Designing a nanobody against a DUF3368 domain-containing protein

The target is a DUF3368 domain-containing protein from a Chloroflexota bacterium, or possibly one domain of it: MDFGLQAGYPDALELERLLRSGAITVEKAQPADPPFEMVVAAYGVEPGDAEILRLCRNIPEYDYVVVDDRLLYLILHRFSMRPVFLPDLIVALVRNGAITQEMGEKLLQIMRPRYRAGFIEHAIQMLKGVL

The starting nanobody, numbered sequentially rather than by an antibody scheme, is: QVQLVESGGGLVQPRGSLRLSCAASGFTEDILGLSWYRQAPGKEREMVSTIFFGTKGTNYSDSVKGRFTISRDNAKNTVYLHMNSLKPEDTAVYYCNAFVGFGFPWGQGTQVTVSS

Here is the predicted structure of the unmutated complex.
């Protein structure tokens, strides 16, 4: 398991470069077994979230699935699929010494527009040791 | 939900040793790592040491490097802080804090007092 996340916000050119290098891959999930698919449909999640659930169901080995959505986190947790919430992962990486506190704070600030402010502020205060 | 209970605190002479324990119960399979923090009177809470369960990676604050060791007993869902060469400035309430994928539950703390 590698907790050393790279700081930054990739743009389309950087993403294309990473894909060409093989550093990341694009995967499309195949439908899983019918009982699983019935439950996924009942949750009514967005198509991208359903793809994540199918990938976790079908991939034989992986360490963790990092998610940026609280509802998807809870669903994955109920399936025992080892989810990790991204703002809290940043805190953990600072604690591990994989990134500096300054870098962790910068990453959380970049994430602010995507999350409810409470999640980001809570994570920032955890980095500072206050909460 | 994860519950953490610290133990092993007490009064100790300078240059002495102490072993703190953080016992986890509840959804212990959710725990991905654990940190020890401490808070001395009138001071802010500070990180002491961290262990990640998957990589077994450890981290220490500069003030305790070489004197303290963090370790884990998987079978007992317990993380230890072995404290050696204790100094009066190590006097504090020691807390464990877990990383459970979403959130950071705290224990209630155990007092360590190093006499002068």

All structures and outcomes here come from computation, and none was measured in the laboratory.

Q: What does G101H/G103E, replacing two glycines in the binder's CDR3, do?

A: The mutant comes out far behind the parent sequence in the prediction. The G101 backbone hydrogen-bonds to the backbone of target F85, and the G103 backbone to target D88, whereas the mutant cannot be placed reliably. Side chains may crowd this close approach, and glutamate may repel D88, but the two effects cannot be separated.

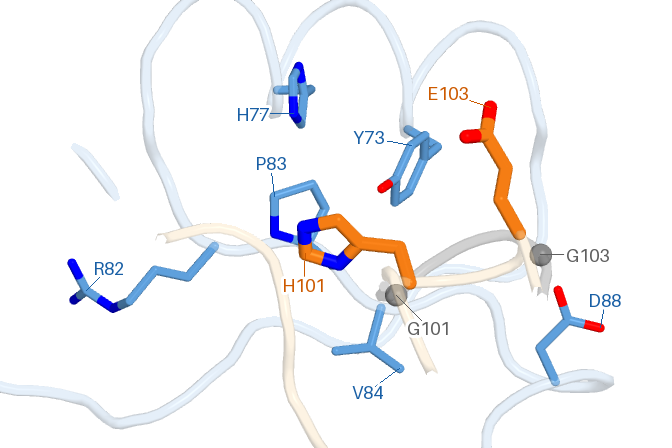
G101H/G103E overlaid on the parent pose near target V84 and D88, with old side chains gray, new ones orange and target residues blue. In every panel, a dashed line is a polar contact in that particular model; the text counts only contacts that most of the models share.

Q: How does F104N, also in CDR3, fare?

A: It falls far behind in the prediction. F104 lies against target D88, V91, R95 and M126, and with asparagine no dependable pose emerges. A small polar amide probably cannot cover the nonpolar surface that the ring covers.

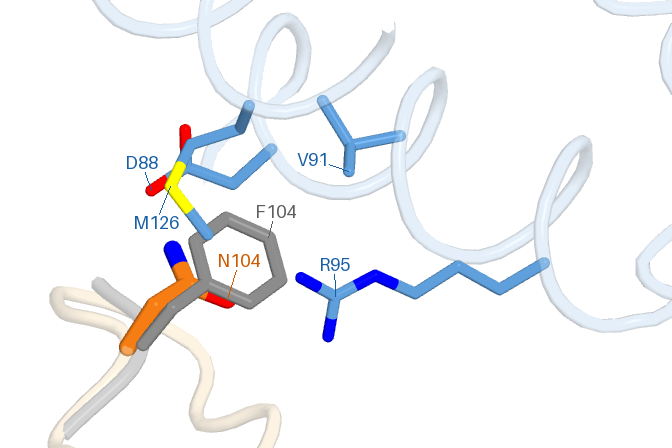
F104N on the parent pose, with target D88, V91, R95 and M126.

Q: What about F52Y, which adds a hydroxyl in CDR2?

A: The prediction puts it far behind. F52 rests on target A92 and N96, while the mutant's placement is uncertain. There may be little room at the ring's tip, or no partner for a buried hydroxyl.

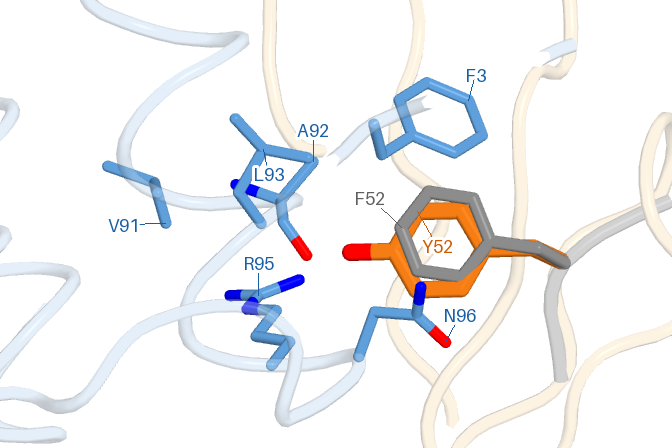
F52Y superimposed on the parent pose beside target A92, L93 and N96.

Q: What happens with N59H/F104D, spanning CDR2 and CDR3?

A: This pair comes out far behind, with no trustworthy predicted complex. In the parent, N59 hydrogen-bonds to the target's R95 backbone and touches N96. Aspartate at 104 removes the ring and would put a negative charge near target D88. That fits the F104N result, though histidine could also contribute.

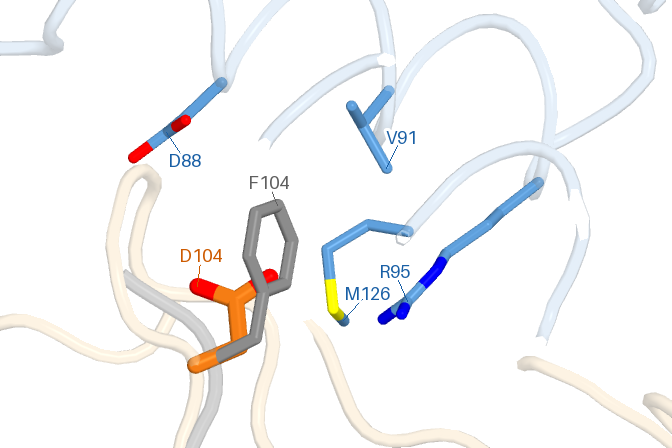
The F104D edit on the parent pose, among target D88, V91, R95 and M126.

Q: Where does the CDR3 edit F102P land?

A: It lands far behind in the prediction. F102 nestles among target R70, Y73, F85 and F119, and the proline mutant has no convincing pose. Proline has less reach, lacks a backbone NH and restricts the loop's shape, any of which could matter.

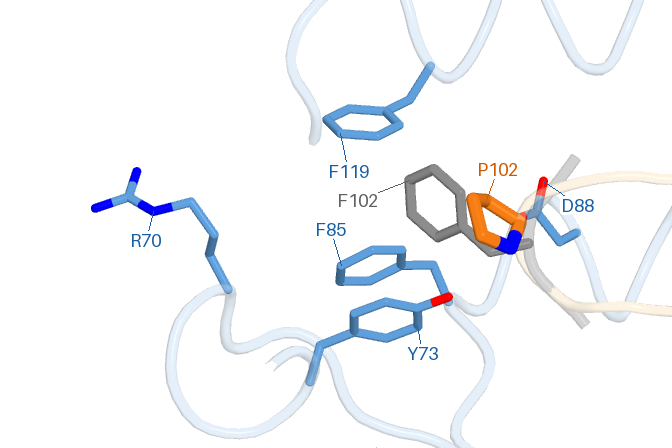
F102P with target R70, Y73, F85 and F119.

Q: What follows from N59D alone, in CDR2?

A: The mutant comes out far behind, and its predicted placement is unreliable. Aspartate is about the size of asparagine, but its side chain cannot donate a hydrogen bond. It may therefore lose the link to the target's R95 backbone and leave a charge facing a carbonyl oxygen.

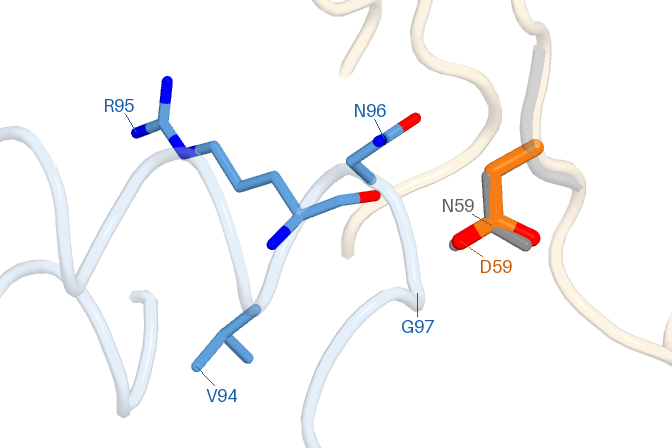
N59D laid over the parent pose near target R95, N96 and G97.

Q: How does the design respond to L32D in CDR1?

A: It drops far behind in the prediction. L32 leans on target Y64, and with aspartate the complex is poorly defined. A short, charged side chain is probably a poor substitute for leucine against an aromatic ring.

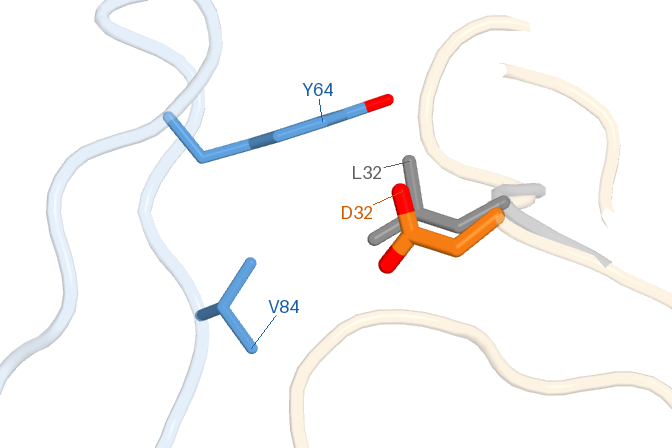
L32D on the parent pose, next to target Y64 and V84.

Q: Back in CDR3, what does F102Y do?

A: It comes out behind in the prediction, though less severely than proline. Tyrosine keeps the ring that meets target R70, Y73, F85 and F119, yet gives no reliable pose. The extra length or polarity of its hydroxyl may suit this site poorly.

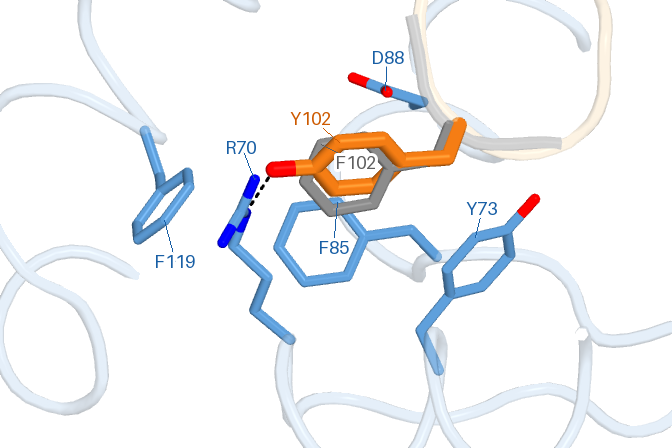
F102Y amid target R70, Y73, F85 and F119.

Q: What comes of S35Y, which enlarges a CDR1 side chain?

A: This mutant comes out ahead in the prediction and becomes the parent sequence. Serine only grazes target R95, whereas tyrosine lies against it, plausibly filling empty space.

The neighbours adjust too. Binder T50 shifts its packing from target R95 to N96, binder F99 reaches target L89, and binder F104 reaches target A92. Binder Y37 stops packing against R95, and binder N59 loses its bond to that residue's backbone, so that particular bond appears dispensable here.

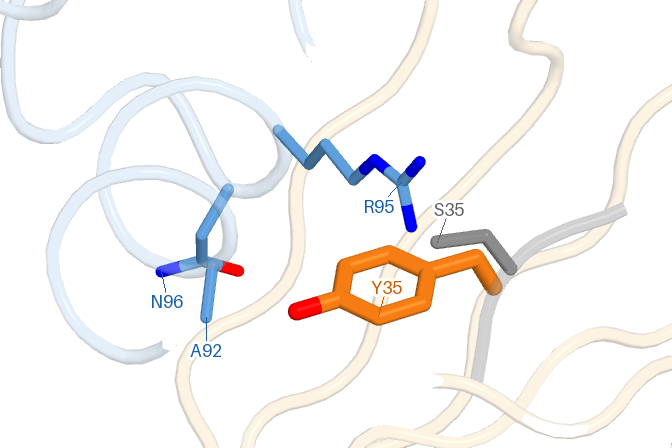
S35Y beside target A92, R95 and N96.

Q: With Y35 in place, how does F102M in CDR3 compare?

A: The prediction places it ahead, and M102 is carried forward. Methionine keeps the contacts with target R70, Y73 and F85, gives up F119, and hydrogen-bonds through its backbone to Y73. Taken with proline and tyrosine, this suggests that the site prefers a long nonpolar side chain, and that a flexible one may settle in more easily than a ring.

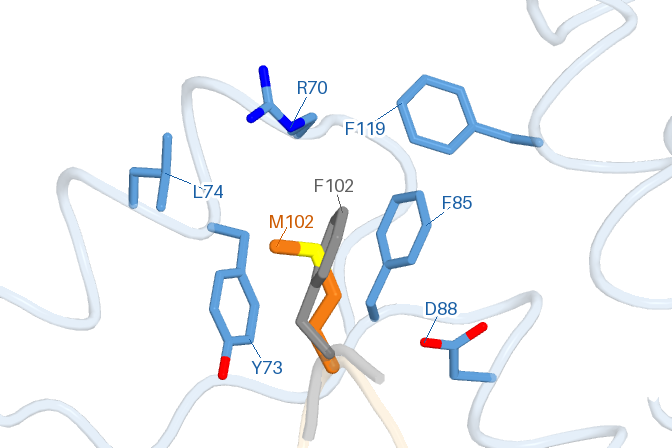
F102M surrounded by target R70, Y73, F85 and F119.

Q: What is the effect of Y35S/N97D, which restores the CDR1 serine and puts an acid in CDR3?

A: The pair ends up far behind in the prediction, without a credible pose. In the current parent, Y35 contacts target A92, R95 and N96 and hydrogen-bonds to the A92 backbone, while N97 hydrogen-bonds to target R95. Losing the tyrosine probably accounts for some of the drop. Aspartate might seem a natural partner for arginine, but it does not rescue this mutant, and its own effect is unknown.

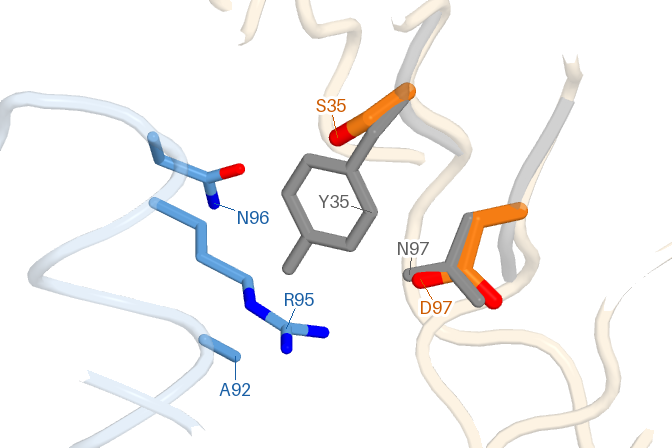
Y35S/N97D overlaid on the parent pose, with target A92, R95 and N96.

Q: How does F52L/G54V, a pair of CDR2 edits, turn out?

A: It comes out ahead in the prediction, and both edits join the parent sequence. F52 at this stage touches target L93 and N96, and leucine keeps both while adding A92. G54 hardly reaches target Y64, whereas valine sits against it. Compact nonpolar side chains seem to fit both places, but neither edit can be credited alone.

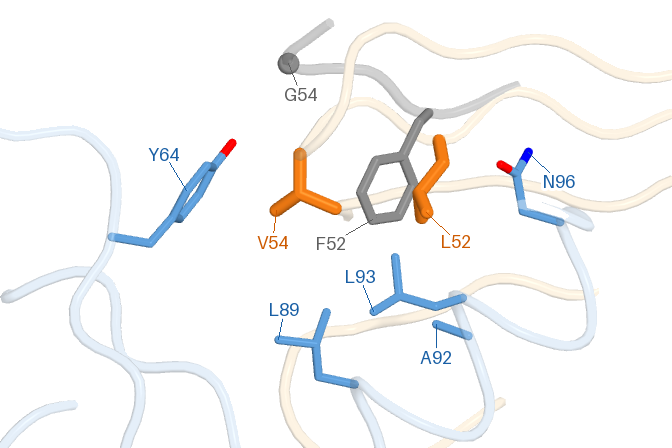
F52L/G54V with target Y64, A92, L93 and N96.

Q: What about L32D/L52S, across CDR1 and CDR2?

A: In the prediction it trails far behind, and its position on the target is uncertain. L32 now meets target Y64 and V84, and L52 meets target A92, L93 and N96. Polar replacements probably weaken both patches. L32D was already very costly alone, so serine's share cannot be judged.

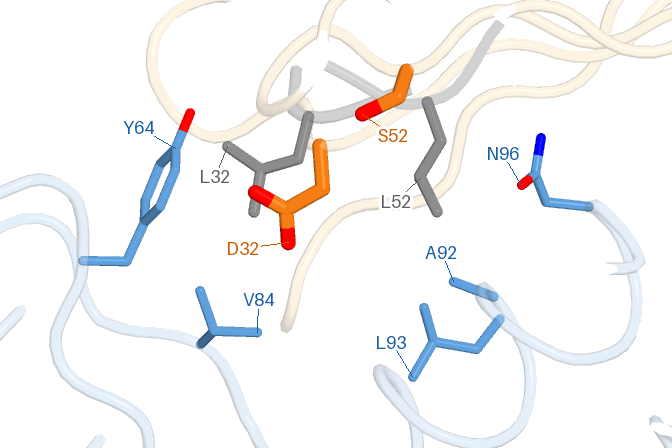
L32D/L52S on the parent pose near target Y64, V84, A92 and L93.

Q: What does V54Y do in CDR2?

A: It comes out far behind in the prediction. Tyrosine still contacts target Y64, as valine does, but the binder shifts and its L52 loses touch with target A92 and L93. The larger ring seems to keep its own contact at a neighbour's expense.

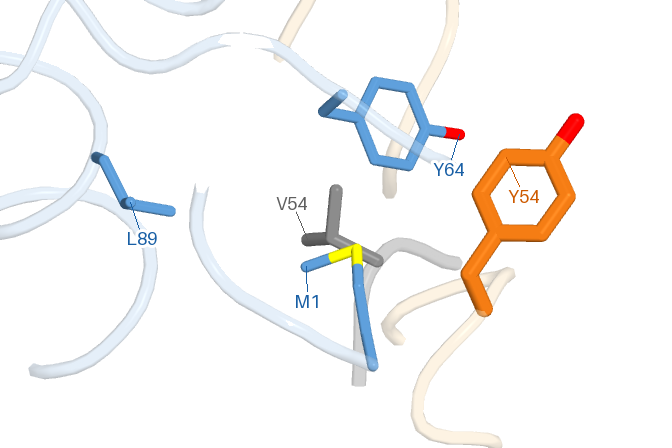
V54Y alongside target M1, Y64 and L89.

Q: How does F99R in CDR3 fare?

A: The prediction leaves it far behind the parent sequence. F99 covers target V84, D88, L89 and A92, and the arginine mutant finds no well-defined pose. Although arginine could in principle pair with D88, burying its charge in this largely nonpolar patch probably costs more than it returns.

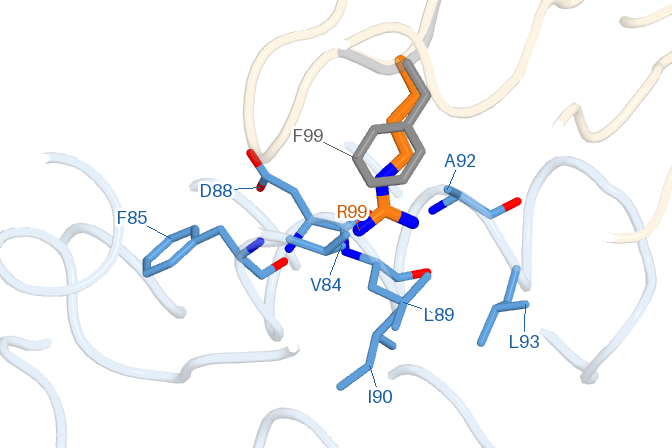
F99R superimposed on the parent pose among target V84, D88, L89 and A92.

The best design overall carries S35Y/F52L/G54V/F102M and comes out far ahead of the start, with a confidently predicted interface: QVQLVESGGGLVQPRGSLRLSCAASGFTEDILGLYWYRQAPGKEREMVSTILFVTKGTNYSDSVKGRFTISRDNAKNTVYLHMNSLKPEDTAVYYCNAFVGMGFPWGQGTQVTVSS

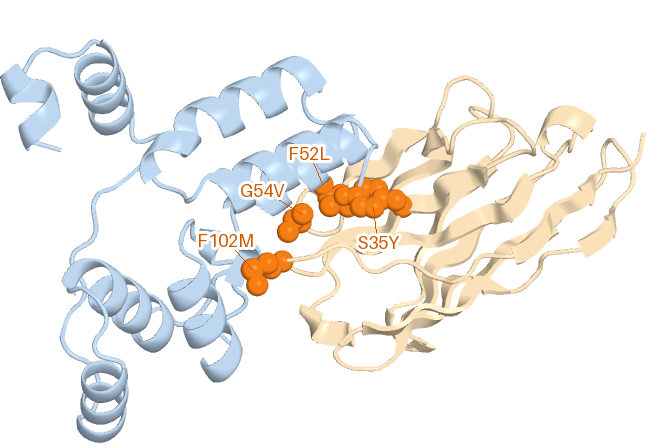
The whole final complex, with the target pale blue, the binder pale orange and the S35Y/F52L/G54V/F102M side chains as orange spheres.

Against this target, the predictions favor a binder that covers the helix running from D88 to N96 with well-fitted, mostly nonpolar side chains. In the binder, these are phenylalanines at 99 and 104, tyrosine at 35 and leucine at 52. Beside target Y64 they favor binder L32 and V54, though V54 and L52 are supported only as a pair. At binder position 102, facing target R70, Y73 and F85, methionine does best of the residues tried.

The favored design also keeps G101 and G103, whose backbones bond to target F85 and D88, and the neutral amides N59 and N97, which bond to the target's N96 backbone and to R95. Binder D30 and T50 add hydrogen bonds to target H77 and N96, but no mutant tests them.

The predictions argue against charged or small polar residues at binder positions 32, 99 and 104, aspartate at 59, proline at 102, and replacing both of those CDR3 glycines with larger polar residues. Tyrosine depends on the site: it is favored at 35, where there seems to be space to fill, and disfavored at 52, 54 and 102.